# Side-chain changes in a nanobody designed against a PqqD family protein

An aspartate on a helix of the target sits at the centre of the site, where the starting nanobody meets it with an arginine, a tyrosine and a stretch of backbone. The target is an HPr-rel-A system PqqD family protein from Betaproteobacteria, or possibly one domain of it. All structures here come from a model, and effects on binding are predicted from them, not measured.

Target sequence: MWHLTADTLVYAPASEEAAVIYNTASGDTHLVNALAAQVISLLGSTAASTDILLDRIADQYPAPPDPELLQVLESTLADLHRLDLITETSA

Starting nanobody: EVQLQASGGGLVQPGGSLRLSCAASGIEFKLYRTSWYRQAPGKQREVVATIYYRGSTEYQDSVEGRFTISRDMAKNTVYLQMNSLKPEDTAVYFCNAAWGSRARYDYWGQGTQVTVSS

The two are predicted to dock like this:
Amino acid sequence: MWHLTADTLVYAPASEEAAVIYNTASGDTHLVNALAAQVISLLGSTAASTDILLDRIADQYPAPPDPELLQVLESTLADLHRLDLITETSA
Amino acid sequence: EVQLQASGGGLVQPGGSLRLSCAASGIEFKLYRTSWYRQAPGKQREVVATIYYRGSTEYQDSVEGRFTISRDMAKNTVYLQMNSLKPEDTAVYFCNAAWGSRARYDYWGQGTQVTVSS
């Protein structure tokens, strides 16, 4: 189960492929890609497992299932975890 | 053309076991959320077990601890191991593969009959 480590603010202008994440607890600012911003936004509503996050992100993709999306999501979660923006806990 | 082929149903006594299989062609199960549904006569179709893209599983309360969903990626097949079967498990069982929480791509197999009776 993934959780936001702290409250975050997301700035993702529609004309940009990147987003800015502000960590309200640390004051840190991070430039992240659109997928990372989507993950942060989804976790802002509720905690979710990797499989649930993938299920939700898949709704944004009109094309047939993409085998590389799983790898990209896992890399994105690892990057966000390394930046201390998300943390994984059991149930 | 996508085809899901469910098999393994039959007649079994209460307390018995069956293993259902669902083999796919035209898709790879690793890319899909895969579920077993069942429909008893006069009832609505209901989800029984689900295995997600990375292998996490969910079960209907009435079957948890008795049924196990699994998959074999080399055979592109999903299984439902059903133990401690009860008469109320009598139904037609269907396999399903879906992409996304809104099931934007949604494929169904033909049913296989499971009958649990003395």

Numbering is sequential along each chain and follows no antibody scheme. The site comprises an acidic helical face (target D51, D55 and D59), a proline-rich loop (target Y61 to P65) and the helix that follows. The changes are all in the binder, and each round is compared with the incumbent, the best design so far.

## Round 1: Y52D

Aspartate replaces Y52 in CDR2, whose ring rests against target D51 and I52. The predicted effect is strongly negative, and the variant has no reliable placement on the target. The change probably both removes useful packing and brings a negative charge up to an acidic surface.

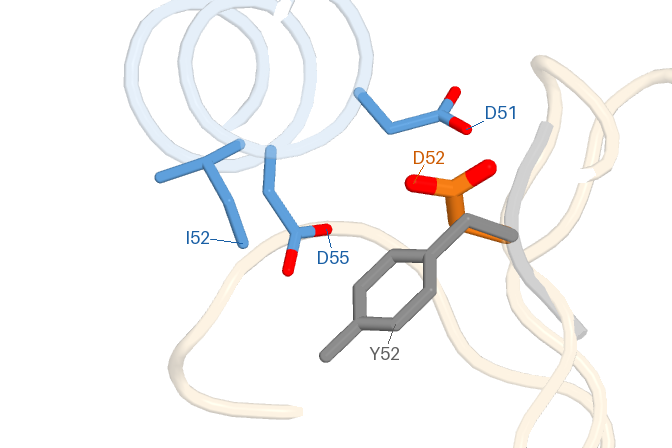
Y52D is overlaid on the incumbent's pose near target D51, I52 and D55, with the old side chain gray, the new one orange and target residues blue. In every panel, a dashed line is a polar contact in that particular model; the text follows the consensus of the predictions, so the two can differ.

## Round 2: Y105W

In CDR3, Y105 hydrogen-bonds to the backbone of target P62 and lies along A63, P64 and P65. With tryptophan in its place, the predicted effect is neutral. W105 touches only target P62 and A63, which suggests that the tyrosine's hydrogen bond is dispensable. The change is not kept.

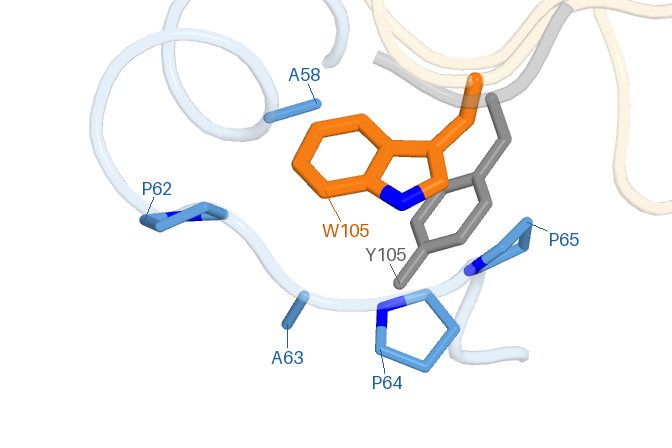
Y105W is shown beside the target loop from P62 to P65.

## Round 3: Y32R

Y32 in CDR1, which contacts target P65, becomes arginine. The modelled interface deteriorates sharply, leaving no dependable pose. A long, charged side chain may be hard to accommodate here beside the proline, although there are no new contacts to confirm this.

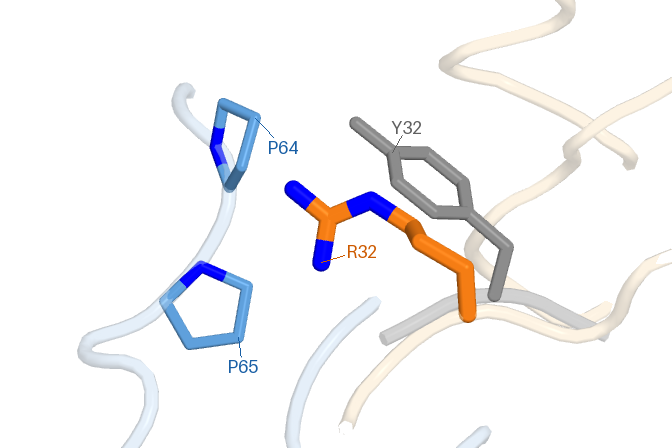
Y32R is shown with target P64 and P65.

## Round 4: R33Y

This round puts tyrosine in place of R33, the CDR1 residue that forms a salt bridge with target D55. The predicted effect is negative and large, and the model cannot place the binder with confidence. Loss of the positive charge facing the aspartate is the likely cause.

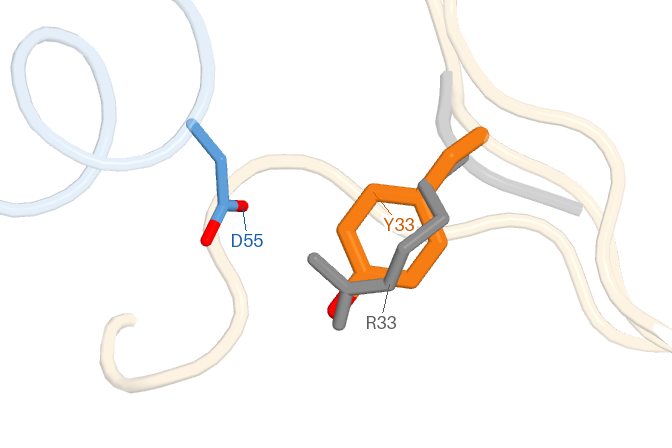
R33Y is shown with target D55.

## Round 5: G100S and Y105W

G100 in CDR3, which only grazes target D55, A58 and D59, becomes serine, while Y105 on the target's proline-rich loop becomes tryptophan. The modelled interface deteriorates. S100 presses against target A58, and W105 spans target P62 to P65. Because Y105W alone is neutral, suspicion falls on the serine, which may crowd a close approach to the helix.

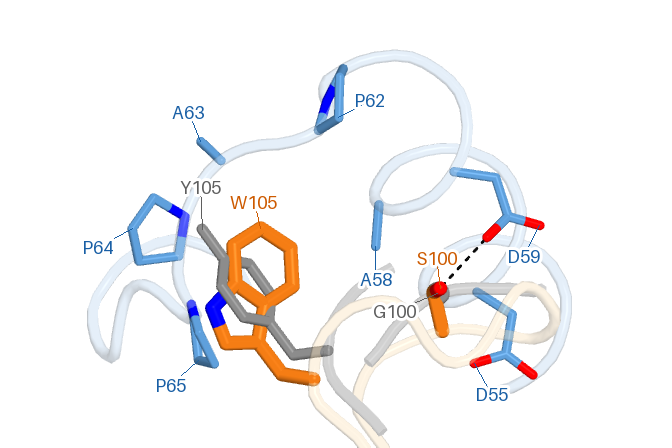
G100S and Y105W appear with target D55, A58, D59 and P62 to P65.

## Round 6: L31S

Serine replaces L31 in CDR1, which leans on target P65 and P67. The modelled interface holds about level, and the incumbent stays. S31 retains only the P65 contact. Elsewhere, binder W99 gains a hydrogen bond to the backbone of target A58, while binder R102 and Y105 lose some contact. The leucine's bulk appears to contribute little.

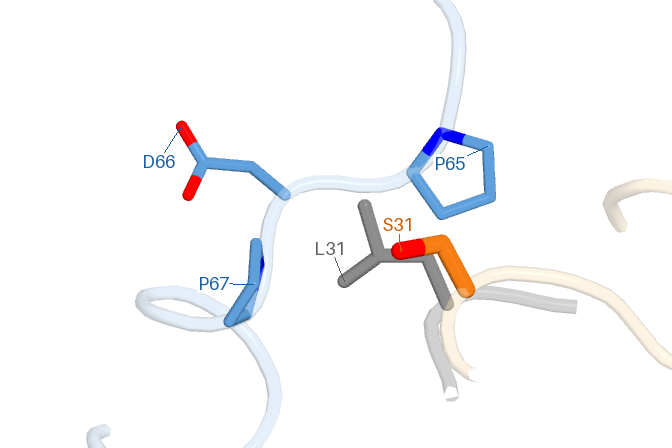
L31S is shown near target P65, D66 and P67.

## Round 7: Y53N and S101D

Y53 in CDR2 lies against target L54 and D55 and hydrogen-bonds to D51 and D55, while S101 in CDR3 hydrogen-bonds to target D55 and D59. They become asparagine and aspartate, respectively. A strongly negative predicted effect follows, with no trustworthy pose. Losing the ring or adding an acid among acids could each be responsible, and this round cannot separate them.

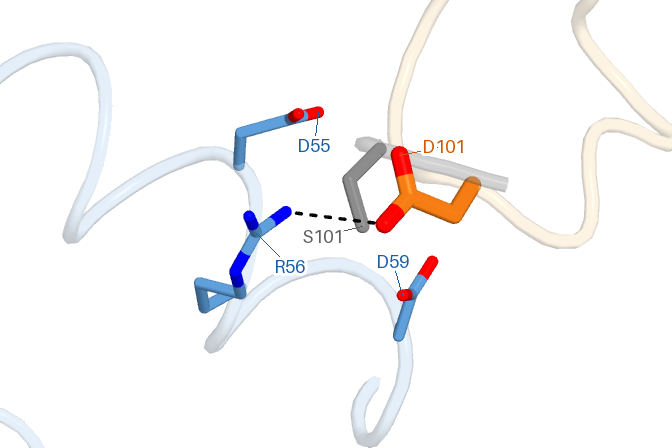
S101D is shown with target D55, R56 and D59.

## Round 8: S101A and R102Y

Alanine replaces S101, which bonds to target D55 and D59, and tyrosine replaces its CDR3 neighbour R102, which touches and bonds to D59. The predicted effect is neutral, and neither change is retained. The side-chain hydrogen bonds to D59 disappear, but those made by the binder's backbone persist. This segment seems to hold the helix mainly through its main chain.

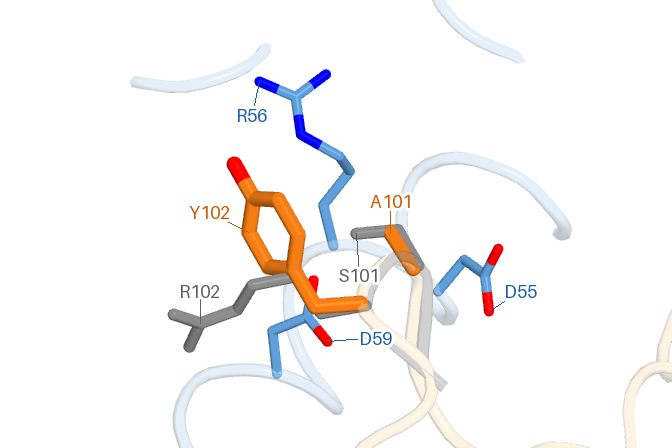
S101A and R102Y appear alongside target D55, R56 and D59.

## Round 9: Y53I

Isoleucine takes the place of Y53, which covers target L54 and D55, bonding to D55 through its side chain and to D51 through its backbone. The predicted effect is negative. I53 merely brushes target D51, L54 and L70, and the hydrogen bonds at this position are gone. A shorter, branched hydrocarbon probably cannot supply the tyrosine's flat surface or polar tip.

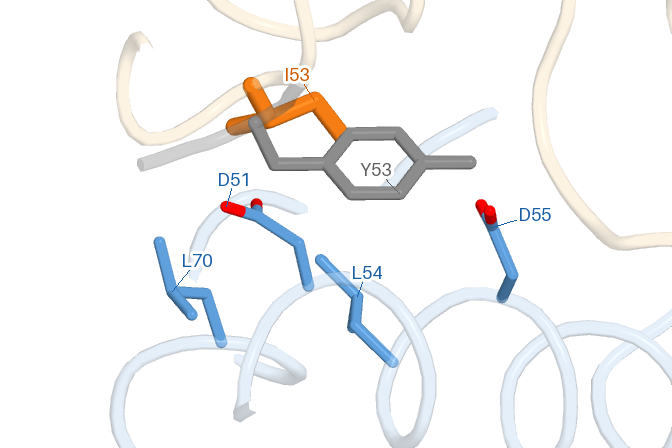
Y53I is shown among target D51, L54, D55 and L70.

## Round 10: Y52E and W99Y

Y52, against target D51 and I52, becomes glutamate, and W99 in CDR3, nestled among target A58, P65 and L69, becomes tyrosine. The modelled interface deteriorates severely, and no convincing pose emerges. The result echoes Y52D, so the acid alone might account for it. The cost of a smaller ring at binder position 99 remains unknown.

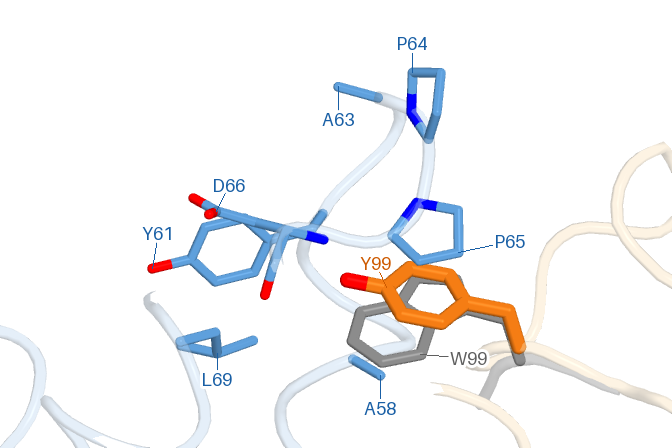
W99Y is overlaid on the incumbent's pose, with target residues including A58, Y61, P65 and L69.

## Round 11: S101G

Glycine removes the side chain of S101, a residue that hydrogen-bonds to target D55 and D59. The predicted effect is negligible, so serine stays. G101 keeps the backbone bond to D59 but loses contact with D55. As with alanine, the result suggests that the hydroxyl is optional.

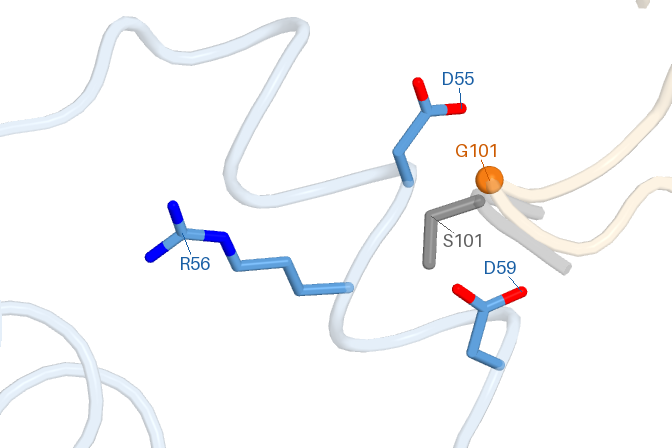
S101G is shown next to target D55, R56 and D59.

## Round 12: L31R and Y32S

In CDR1, arginine replaces L31, which touches target P65 and P67, and serine replaces Y32, which touches P65. The modelled interface neither improves nor deteriorates appreciably, and the incumbent stands. R31 forms a salt bridge with target D66 and hydrogen-bonds to the backbone of P64 and P65, while S32 makes no lasting contact. Either these gains offset the lost ring, or position 32 simply accepts serine more readily than arginine.

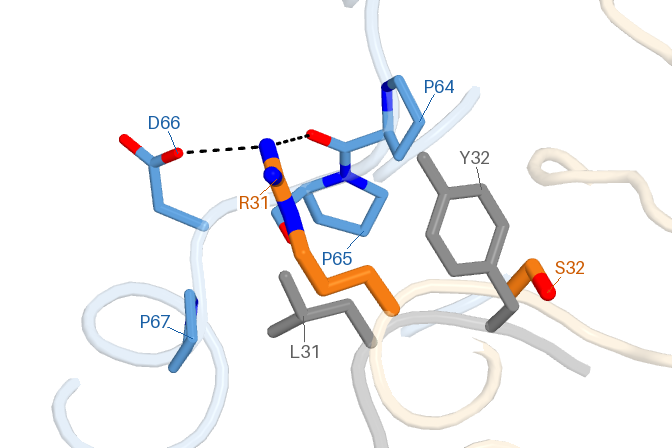
L31R and Y32S appear with target P64 to P67.

## Round 13: R102K

Lysine replaces R102, which rests on target D59 and hydrogen-bonds to it through both backbone and side chain. The predicted effect is positive, and this variant becomes the incumbent. K102 keeps the packing and its own backbone bond but loses the side-chain bond, while binder Y52 gains contact with target D55. Lysine preserves a positive charge near the acidic helix, but the contacts do not clearly explain its advantage.

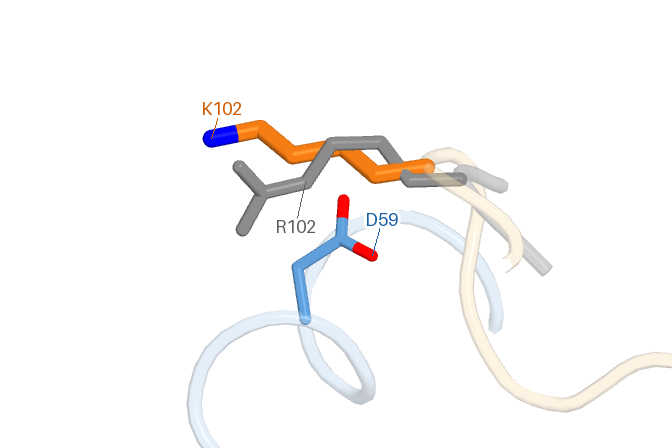
R102K is shown with target D59.

## Round 14: L31V and Y53M

L31, on target P65 and P67, becomes valine, and Y53, engaged with target D51, L54 and D55, becomes methionine. The modelled interface deteriorates markedly. V31 reaches only target P67, and M53 lies against target L54 and L70 without hydrogen bonds. Binder Y52 also loses target I52, and binder S101 loses a backbone bond to target D55. Given the earlier tolerance at position 31, removal of Y53 is the likelier cause.

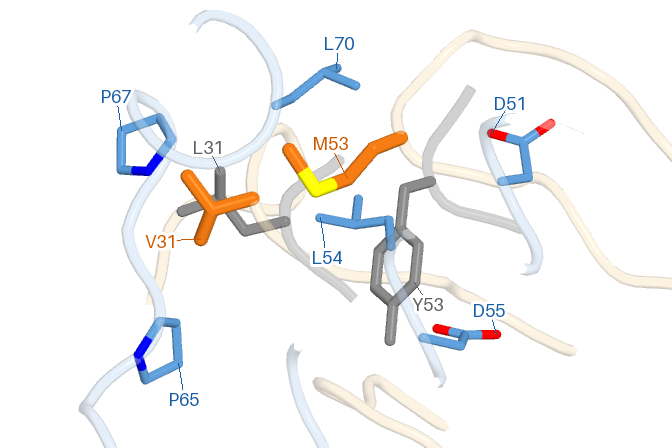
L31V and Y53M appear with target D51, L54, D55, P65, P67 and L70.

## Round 15: R33K and Y52F

Lysine replaces R33, the salt-bridge partner of target D55, and phenylalanine replaces Y52, now touching target D51, I52 and D55. Together they have a neutral predicted effect and are not carried forward. K33 preserves the salt bridge and F52 still covers target D51 and I52, although binder S101 trades backbone bonding to D55 for a side-chain bond. Charge at position 33 and an aromatic ring at 52 appear to be the features that matter.

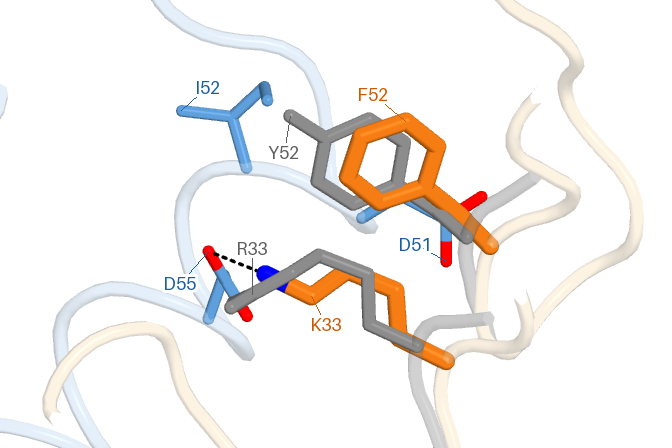
R33K and Y52F are shown with target D51, I52 and D55.

## Round 16: Y52R and S56T

Y52, in contact with target D51, I52 and D55, becomes arginine, and S56 in CDR2, hydrogen-bonded to target D51, becomes threonine. The predicted effect is strongly negative, and the binder's placement is uncertain. Every variant with a charge of either sign at position 52 fares badly, which points to the missing ring. The threonine's added methyl may also contribute.

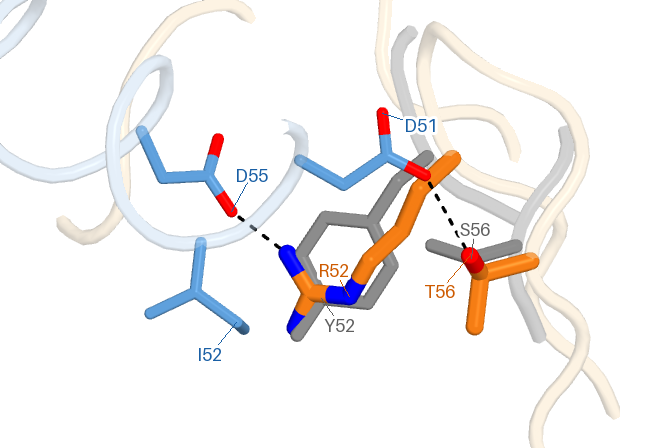
Y52R and S56T appear near target D51, I52 and D55.

## Round 17: R54Y and R104L

In the incumbent, R54 in CDR2 touches target T50, D51 and L70 and forms a salt bridge with E74, while R104 in CDR3 hydrogen-bonds to the backbone of target D59. They become tyrosine and leucine, respectively. The modelled interface improves, and both changes enter the incumbent.

Y54 gives up the salt bridge but fits against target T50, D51, L54, L70 and E74, keeping its backbone bond to D51 and adding a hydrogen bond to the backbone of L70. Binder L31 also reaches target L70, whereas L104 has no persistent target contact. A ring filling the partly nonpolar space between the helices is a plausible explanation, although neither change is tested alone.

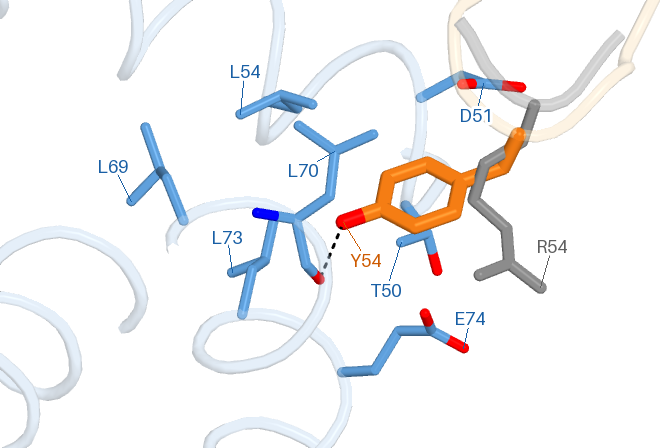
R54Y is shown among target T50, D51, L54, L70 and E74.

## Round 18: G100Y

Tyrosine replaces G100, which passes close to target D55, A58 and D59 with little contact. The predicted effect is strongly negative, and glycine is retained. Y100 meets target D59 and P62, but binder S101 loses its backbone-to-backbone bond with target D55. Binder W99 exchanges its bonds to the backbone of target A58 and Y61 for other contacts. As inferred for serine, a side chain here probably disturbs the seating of CDR3.

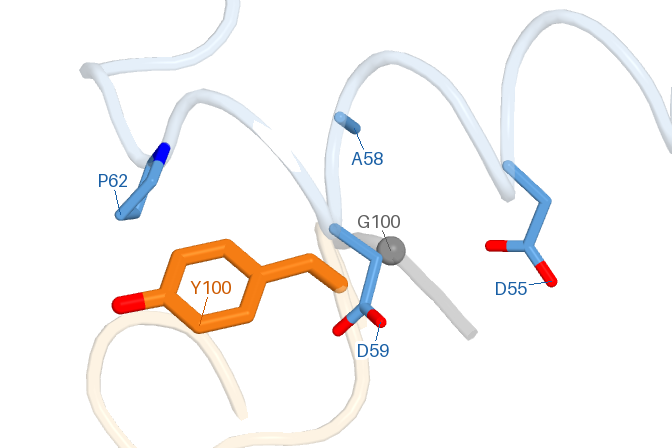
G100Y is shown with target D55, A58, D59 and P62.

## The design with R54Y, R102K and R104L

The best design overall combines R102K from round 13 with R54Y and R104L from round 17. Its modelled interface improves greatly on that of the starting nanobody, though the structure is predicted with only moderate confidence.

Final sequence: EVQLQASGGGLVQPGGSLRLSCAASGIEFKLYRTSWYRQAPGKQREVVATIYYYGSTEYQDSVEGRFTISRDMAKNTVYLQMNSLKPEDTAVYFCNAAWGSKALYDYWGQGTQVTVSS

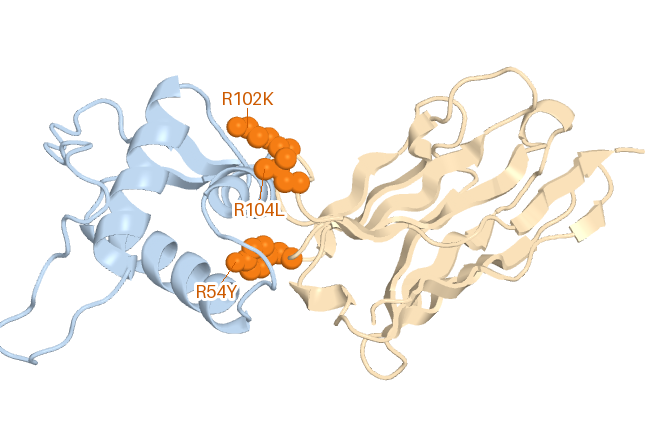
The final complex has the target in pale blue, the binder in pale orange, and the R54Y, R102K and R104L side chains as orange spheres.

## What the predictions favor

Against the acidic helix, the predictions favor an aromatic CDR2 supported by a positive charge. Binder position 52 suits tyrosine or phenylalanine over target D51 and I52, position 53 suits a tyrosine bonding to target D55, and position 33 suits arginine or lysine paired with that same aspartate. Tyrosine at binder position 54, reaching toward target L70, is favored in combination with leucine at 104.

In CDR3, the predictions favor glycine at 100, which apparently lets the backbone of 101 and 102 lie against target D55 and D59. Small, uncharged residues are accepted at 101, and lysine is preferred to arginine at 102. Binder W99 and S56 keep their contacts in the final design, but neither is changed alone. Positions 31 and 105, beside the target's prolines, are more permissive.

The changes to avoid, on these predictions, are a charged residue at binder position 52, loss of the tyrosine at 53, loss of the charge at 33, arginine at 32 and added bulk at 100. Aspartate at 101 is also suspect, although it appears only alongside another change.